Designing a minibinder against a putative proline hydroxylase

Our target is a putative proline hydroxylase from Flavobacteriales.

Target sequence: MTYNGSVIWSDSSIDQIADSLADNDFCVIEDFLAAEDVMRLKAVMNHHREQEAFQKAGIGQLQNFQVDRDIRGDRIKWIDKEEALSPTKMFLEKIESFMRELNRCLFLSLKDYETHFAIYPKGTFYEAHIDQFQSSGARKISFAFYLNENWKAGDGGELRIHKNDGYLDIEPIAGRIAIFRSDTVLHEVMSTEVDRYSITGWMLDRPVGVTFV

Starting binder sequence: MKKKEDKRELMYEIMTLAIKLLEKYAKKNIDLADELFDKIFKRIFKSKSIESLEKLYDFVELLEEDKDADDTLDDAIDMIDEFVEKQDKEEKKN

Predicted complex (target, then binder):
Amino acid sequence: MTYNGSVIWSDSSIDQIADSLADNDFCVIEDFLAAEDVMRLKAVMNHHREQEAFQKAGIGQLQNFQVDRDIRGDRIKWIDKEEALSPTKMFLEKIESFMRELNRCLFLSLKDYETHFAIYPKGTFYEAHIDQFQSSGARKISFAFYLNENWKAGDGGELRIHKNDGYLDIEPIAGRIAIFRSDTVLHEVMSTEVDRYSITGWMLDRPVGVTFV
Amino acid sequence: MKKKEDKRELMYEIMTLAIKLLEKYAKKNIDLADELFDKIFKRIFKSKSIESLEKLYDFVELLEEDKDADDTLDDAIDMIDEFVEKQDKEEKKN
Repeated sequence: MTYNGSVIWSDSSIDQIADSLADNDFCVIEDFLAAEDVMRLKAVMNHHREQEAFQKAGIGQLQNFQVDRDIRGDRIKWIDKEEALSPTKMFLEKIESFMRELNRCLFLSLKDYETHFAIYPKGTFYEAHIDQFQSSGARKISFAFYLNENWKAGDGGELRIHKNDGYLDIEPIAGRIAIFRSDTVLHEVMSTEVDRYSITGWMLDRPVGVTFV
Repeated sequence: MKKKEDKRELMYEIMTLAIKLLEKYAKKNIDLADELFDKIFKRIFKSKSIESLEKLYDFVELLEEDKDADDTLDDAIDMIDEFVEKQDKEEKKN
């Protein structure tokens, strides 16, 4: 298990990612996008935040949908692929390319994806959960792309991945993406001491059919 | 340390204005709006001093706030090209 190091997309690099997902159900990729592109995306998030476009995130589906801040405290803005600004479109194209490679290398049938901007304000968290159990059963691969520059020790906000004999903490460092199986990986977002920015999403085994409210 | 944070904050302020311009002009012509945005964005990263960024901020702010001019997106691109050319010539003199 390693997520340390520079990742340059190549056949050998995608094979390492596929192997890690197959063996460990998760993988962490450094420098998924260049620093300039991270700043472009952060500027888009700042713009959306100034427009008050973020809303409290919920859990569950349909009649079981609820907003419960004792469970998750992030605020989100769903990304509309048709209306995305060009920095966001660039990110979506990278995810789409990545999804095609995962299908090829892991023999998956990922059909679609859904994704949103997420902000965890200071003091918020998301308690331990398995993504497929909390919401749609269509979710197969979860991803979180991080936008936080100059993240310091003590800021908190780690993605904690639980394992049989302990846990692994992943700091939400700018340019890093965490990817993991939605049906098996128990994880949480540890309480953050500063605002924490990400783009979070799911690759689905069927077209998007249920609108998250 | 503080100066570095001030420069970064100014860079983000310019980027926010550039995003507003992109959003404004994308309705008219997405390809030219993207070109304008990319030119501004590239200049942010090529600026070597906070003074250069302050000049860029003032310029982009005028582009964003211009409500009375009969500006087209082509005019805005010509203006940023002219700004970059003038700024580059001034920096070479020093």

The structures and effects we will discuss come from a structural model, so they are plausible predictions that no experiment has checked.

Our first round makes the replacements F41I, F45K and D66G in the binder, and the result is predicted to destabilize the complex. Both phenylalanines sit on the binder's second helix, F41 against the target's E36 and R40, and F45 against its E36 and M39. I41 only grazes R40, while K45 forms a salt bridge with E36 but leaves M39. Position 66 is in a loop, clear of the target. Perhaps a charge pair is poor compensation for lost nonpolar packing.

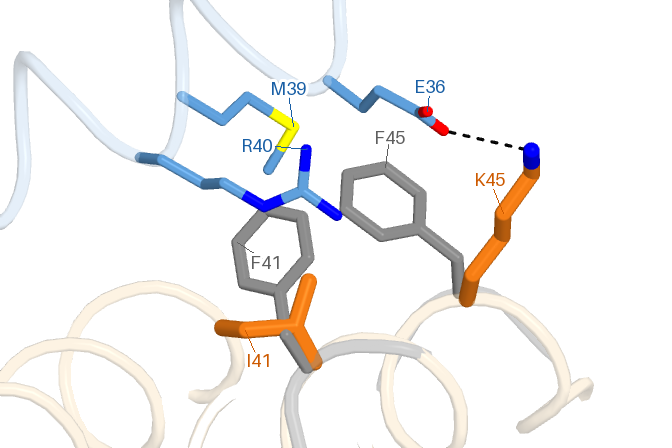
F45K and F41I near the target's E36, M39 and R40, with old side chains in gray, new ones in orange and target residues in blue. Throughout, dashed lines are the polar contacts of just the one model drawn; the text goes by what most predictions agree on, which may be fewer bonds.

We return to the starting design for M15Q, F41I and I80F, which are predicted to destabilize the complex severely. M15, on the first helix, had rested on the target's M39 and A43, a nonpolar patch that may not welcome glutamine. Position 80 had no stable contact. The model cannot place this variant reliably, so we have no new contacts to inspect.

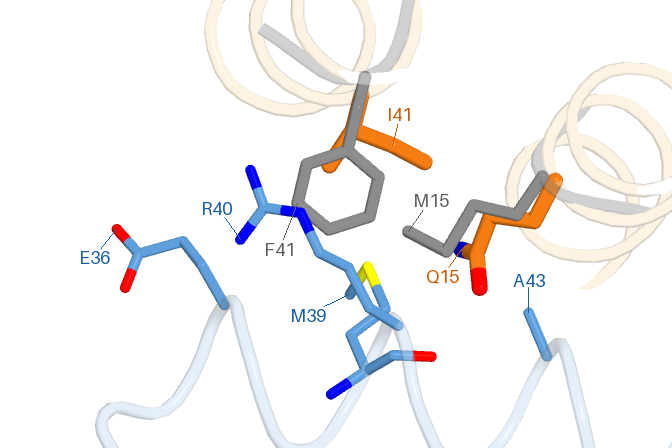
M15Q and F41I with the target's E36, M39, R40 and A43.

Next come Y12K, D38N and Q87K, again with a large predicted destabilization. The binder's Y12 lies against the target's M39, K42 and E149 and hydrogen-bonds to E149. Lysine keeps none of this, and the binder's R8 loses its salt bridge to E149 too. N38 reduces a salt bridge with the target's R40 to a hydrogen bond, while position 87 stays off the interface. Both helices seem to lose an anchor.

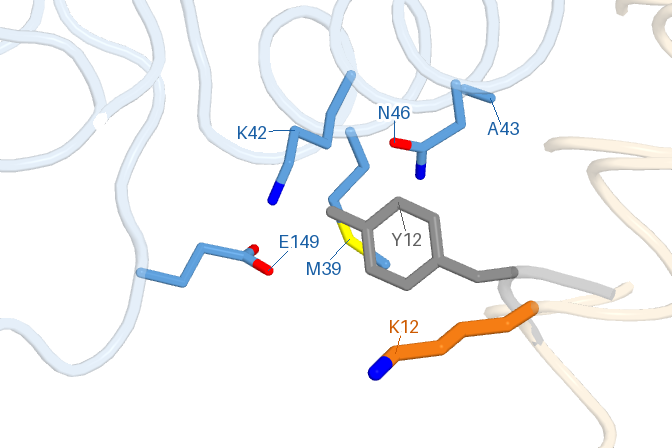
Y12K beside the target's M39, K42, A43, N46 and E149.

L22Y, D34E and F45Y look milder, yet they are predicted to destabilize the complex greatly. Y22 still meets the target's L85, and Y45 its E36 and M39. E34 touches the target's S86 but lacks the hydrogen bond that aspartate made. So little changes that the contacts do not explain the size of the effect.

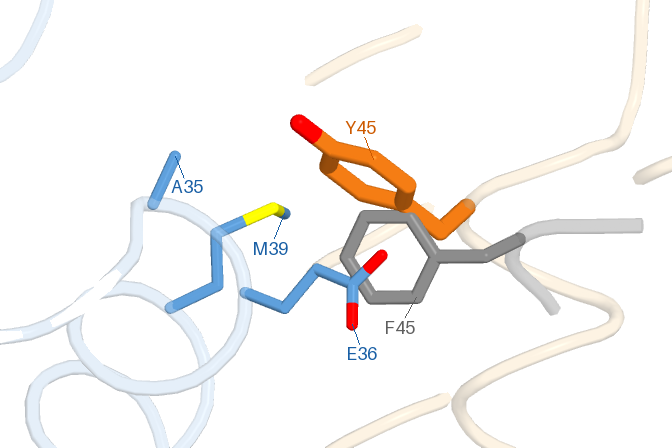
F45Y next to the target's A35, E36 and M39.

With I19R, K20R and L22D, the prediction is a much less stable complex. The binder's I19 had nestled against the target's A43, V44 and H47, and L22 against L85, while K20 only brushed H47 and E50. No trustworthy pose emerges. Putting charges on two nonpolar contacts is a likely cause, since burying a charge means stripping away its water.

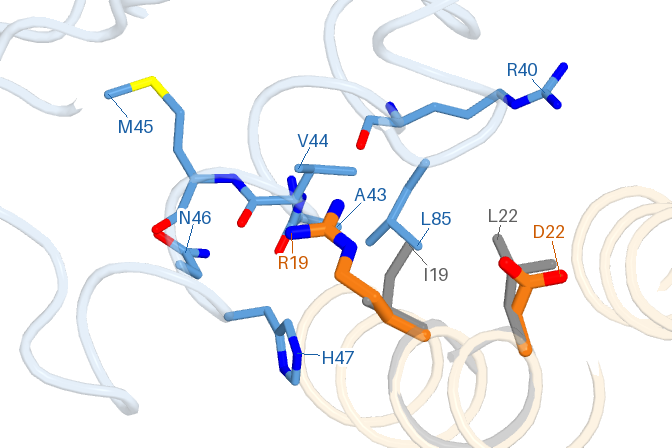
I19R and L22D, overlaid on the earlier design's pose, among the target's R40, A43, V44, H47 and L85.

Now take I19T, F41R and F45H, which are also predicted to destabilize the complex strongly. Each makes a hydrophobic contact more polar, and R41 would bring a positive charge close to the target's R40. The binder's placement is uncertain, however, and we cannot divide the blame.

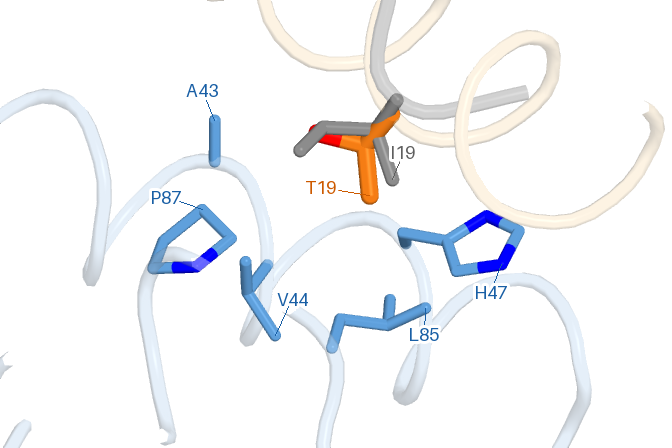
I19T with the target's A43, V44, H47, L85 and P87.

The following round combines I19F, E23H and D38Q, and predicted stability falls steeply. F19 keeps the isoleucine's partners and reaches the target's L85 as well. H23 retains a hydrogen bond to the target's H47 but loses the one to Q51, and Q38 gives up the R40 salt bridge for a hydrogen bond to S86. Extra bulk at 19 apparently does not offset removing these acids.

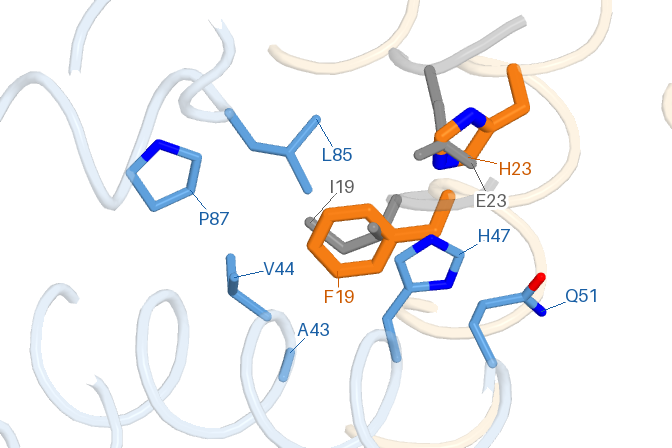
I19F and E23H around the target's A43, V44, H47, Q51, L85 and P87.

What about E23K, D38Y and F45L? They are predicted to leave the complex far less stable. K23 lies along the target's H47 and L85 without the glutamate's hydrogen bonds, and Y38 finds no lasting partner. L45 keeps the target's E36 but loses M39, as does the binder's M15. The missing polar bonds and the thinner cover over M39 could both matter.

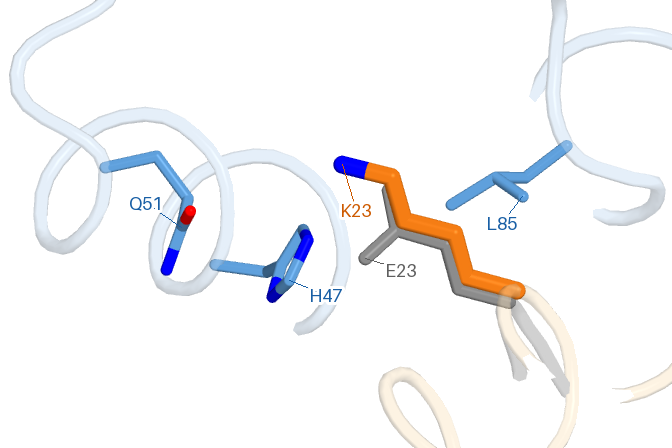
E23K near the target's H47, Q51 and L85.

Then we have M15I, L22G and E23S, predicted to destabilize the complex. I15 preserves the contacts with the target's M39 and A43, and S23 still hydrogen-bonds to H47, though not to Q51. The binder's D34 switches from the target's S86 to a salt bridge with K89. Glycine at 22 abandons L85 and tends to weaken a helix, which makes it a reasonable suspect.

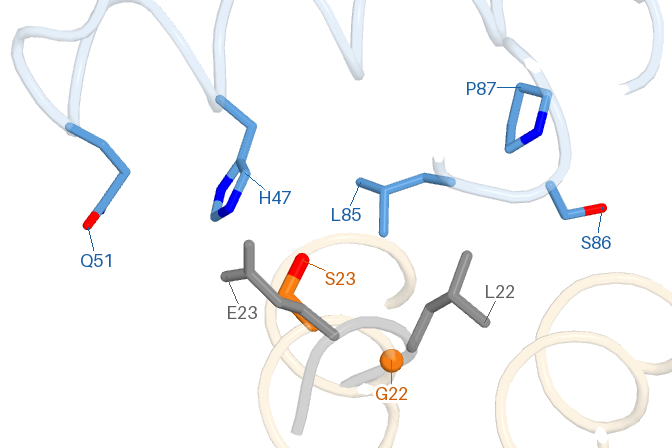
E23S and L22G opposite the target's H47, Q51, L85, S86 and P87.

Let us turn to M15A, T16K and L62E, which are predicted to stabilize the complex. T16 hardly reached the target's E50, whereas the longer, positive K16 lies against it and forms a salt bridge. A15 only skims the target's A43, but the binder's F41 now meets M39 and its F37 meets R40. Position 62 makes no steady contact. The new charge pair may help, and alanine may let the helices settle differently. We carry all three replacements forward in the best design so far.

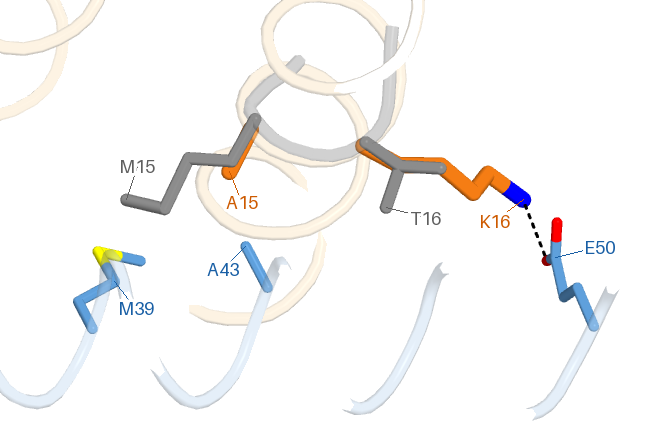
M15A and T16K with the target's M39, A43 and E50.

On that background, Y12R, I19E and F45I are predicted to destabilize the complex drastically. The model offers no dependable pose. We can only note that the rings flanking the target's M39 are gone, and that an acid would face its nonpolar A43 and V44.

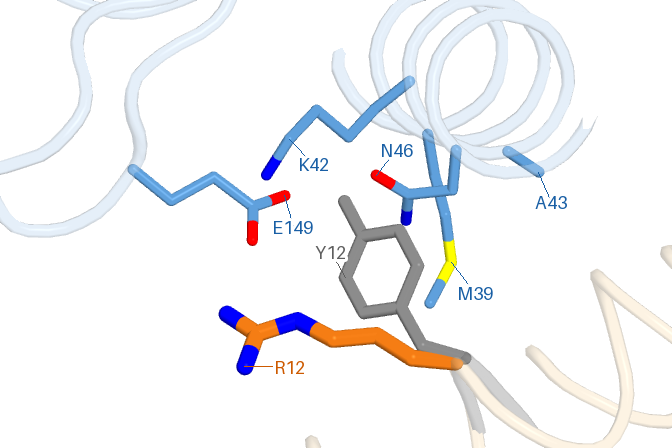
Y12R, superimposed on the earlier design's pose, beside the target's M39, K42, A43, N46 and E149.

I19A, E23D and F41I follow, and a more stable complex is predicted. All three side chains shrink, yet they keep their partners on the target. A19 sits on A43, V44 and H47, D23 hydrogen-bonds to H47 and touches L85, and I41 rests on M39 and R40. Meanwhile the binder's A15 reaches M39, K20 reaches H47, and K16 shifts its packing from E50 to N46. My reading is that smaller side chains allow a closer fit. Notice that F41I also appeared in destabilizing rounds, so a group's outcome need not be true of each member. This becomes the best design so far, with all three replacements retained.

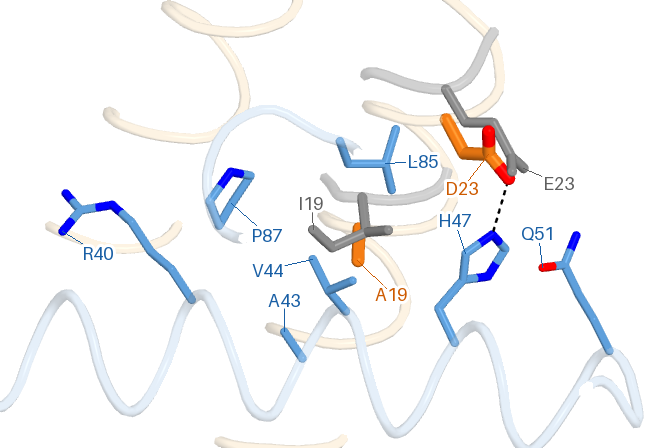
I19A and E23D amid the target's R40, A43, V44, H47, Q51, L85 and P87.

Add K42S, E51S and L63I to it, and the predicted stability is essentially unchanged. The binder's K42 only grazed the target's E36 and R40, and serine still grazes E36. Positions 51 and 63, on the third helix, have no steady contact before or after. These sites seem tolerant, but we do not keep the replacements.

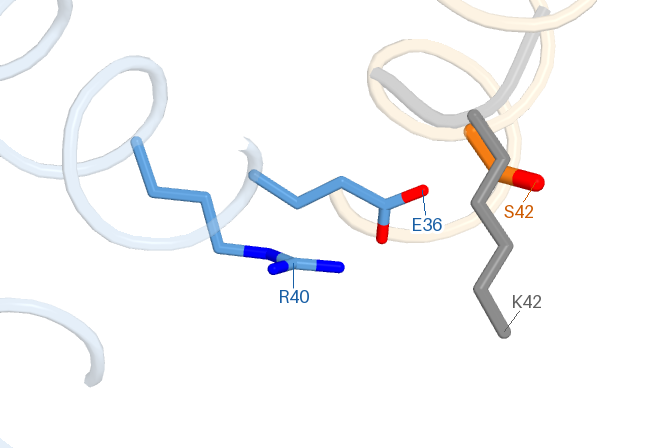
K42S near the target's E36 and R40.

For K20Q, D23T and D34S, the model predicts a major destabilization. The binder's K20 and D23 had both engaged the target's H47, and D34 had hydrogen-bonded to S86. Neutral substitutes may hold these polar partners less well, though without a reliable pose that remains a guess.

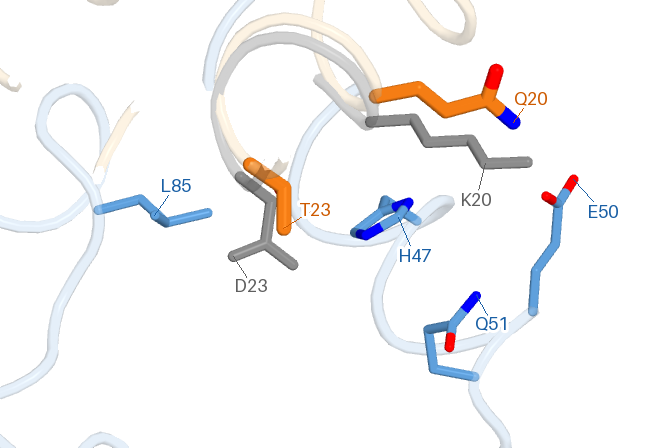
D23T and K20Q with the target's H47, E50, Q51 and L85.

R8K, Y12T and A15L are likewise predicted to destabilize the complex heavily. K8 loses arginine's salt bridge to the target's E149, and T12 loses all of the tyrosine's contacts. L15 touches the target's M39 and A43, but the binder's M11 comes off M39 and its A19 off V44. That pattern suggests a first helix both less anchored and wedged outward.

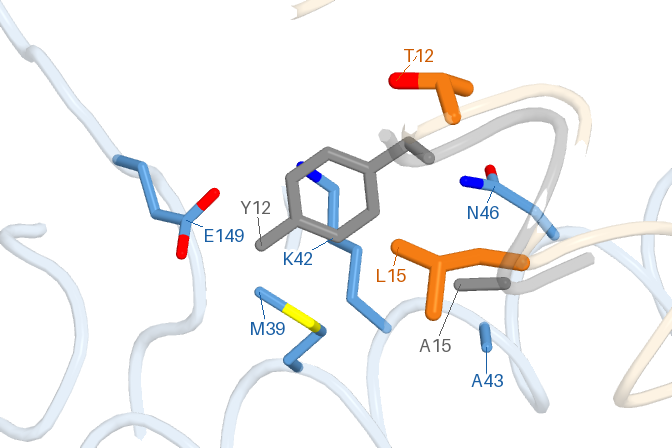
Y12T and A15L against the target's M39, K42, A43, N46 and E149.

Moving to the second helix, I30Q, D38W and F45H bring a large predicted loss of stability. Position 30 remains marginal, near the target's S86. W38 leans on the target's R40 but cannot pair with its charge. H45 keeps E36 and M39 while losing A35, and the binder's Y12 no longer packs against E149. Once more, a lost salt bridge at 38 accompanies a poor prediction.

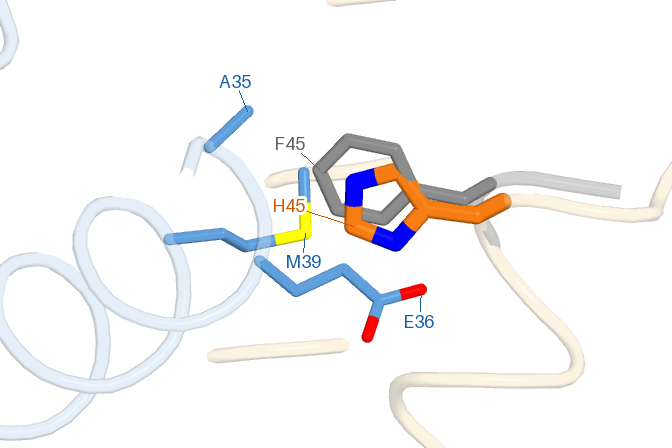
F45H alongside the target's A35, E36 and M39.

R8A, D23E and I30V are predicted to leave the complex about as stable as before, so we stay with the best design so far. A8 gives up the target's E149 and N150. E23 keeps H47 and L85 and adds a hydrogen bond to Q51, the binder's K16 packs on E50 again, and V30 remains peripheral. Gains may balance losses here, or the salt bridge from R8 may simply matter little.

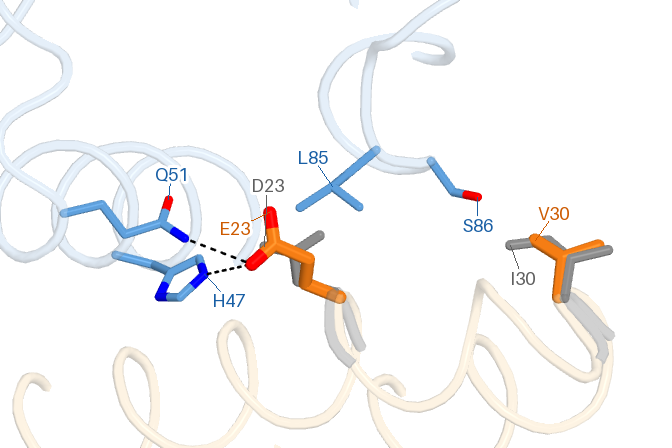
D23E and I30V near the target's H47, Q51, L85 and S86.

A15F, D34S and D38W come next, and are predicted to destabilize the complex sharply. The binder has no convincing pose. A ring at 15 could crowd the target's M39, while the other replacements remove the acids that held its S86 and R40.

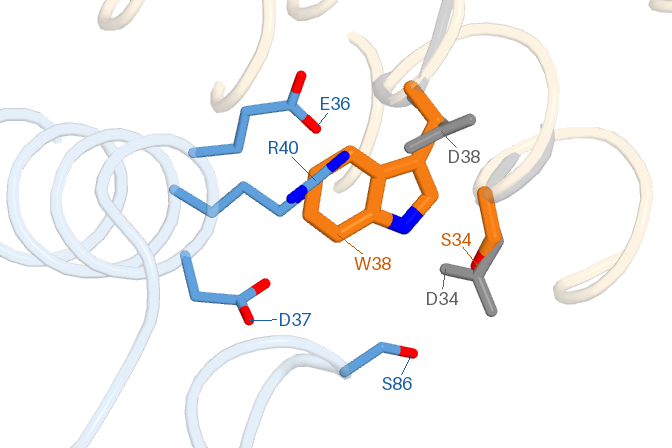
D38W and D34S, laid over the earlier design's pose, with the target's E36, D37, R40 and S86.

Our best design overall therefore carries M15A, T16K, I19A, E23D, F41I and L62E. Its interface is modelled with confidence, and it is predicted to form a more stable complex than the starting design.

Its sequence is: MKKKEDKRELMYEIAKLAAKLLDKYAKKNIDLADELFDKIIKRIFKSKSIESLEKLYDFVEELEEDKDADDTLDDAIDMIDEFVEKQDKEEKKN

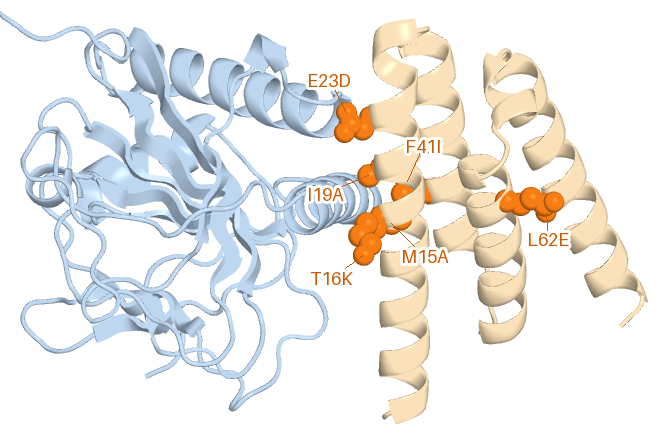
The whole final complex, with the target in pale blue, the binder in pale orange and side chains that differ from the start as orange spheres.

So what does this target want? Because replacements always came in groups, we are reading patterns. The predictions favor a nonpolar core on the binder's first two helices, with Y12 and F45 around the target's M39, isoleucine or phenylalanine at 41, and L22 on the target's L85. At 15 and 19, facing the target's M39, A43 and V44, the best design uses small alanines.

Around that core, the predictions favor the binder's D38 paired with the target's R40, K16 with E50, D34 with S86, and either acid at 23 with H47. Binder positions 8, 30, 42, 51 and 63 appear more forgiving. What they argue against is polar, charged or aromatic side chains at 15 and 19, removing the acids at 23, 34 and 38, and replacing Y12, L22 or F45, even with something that keeps the same neighbors.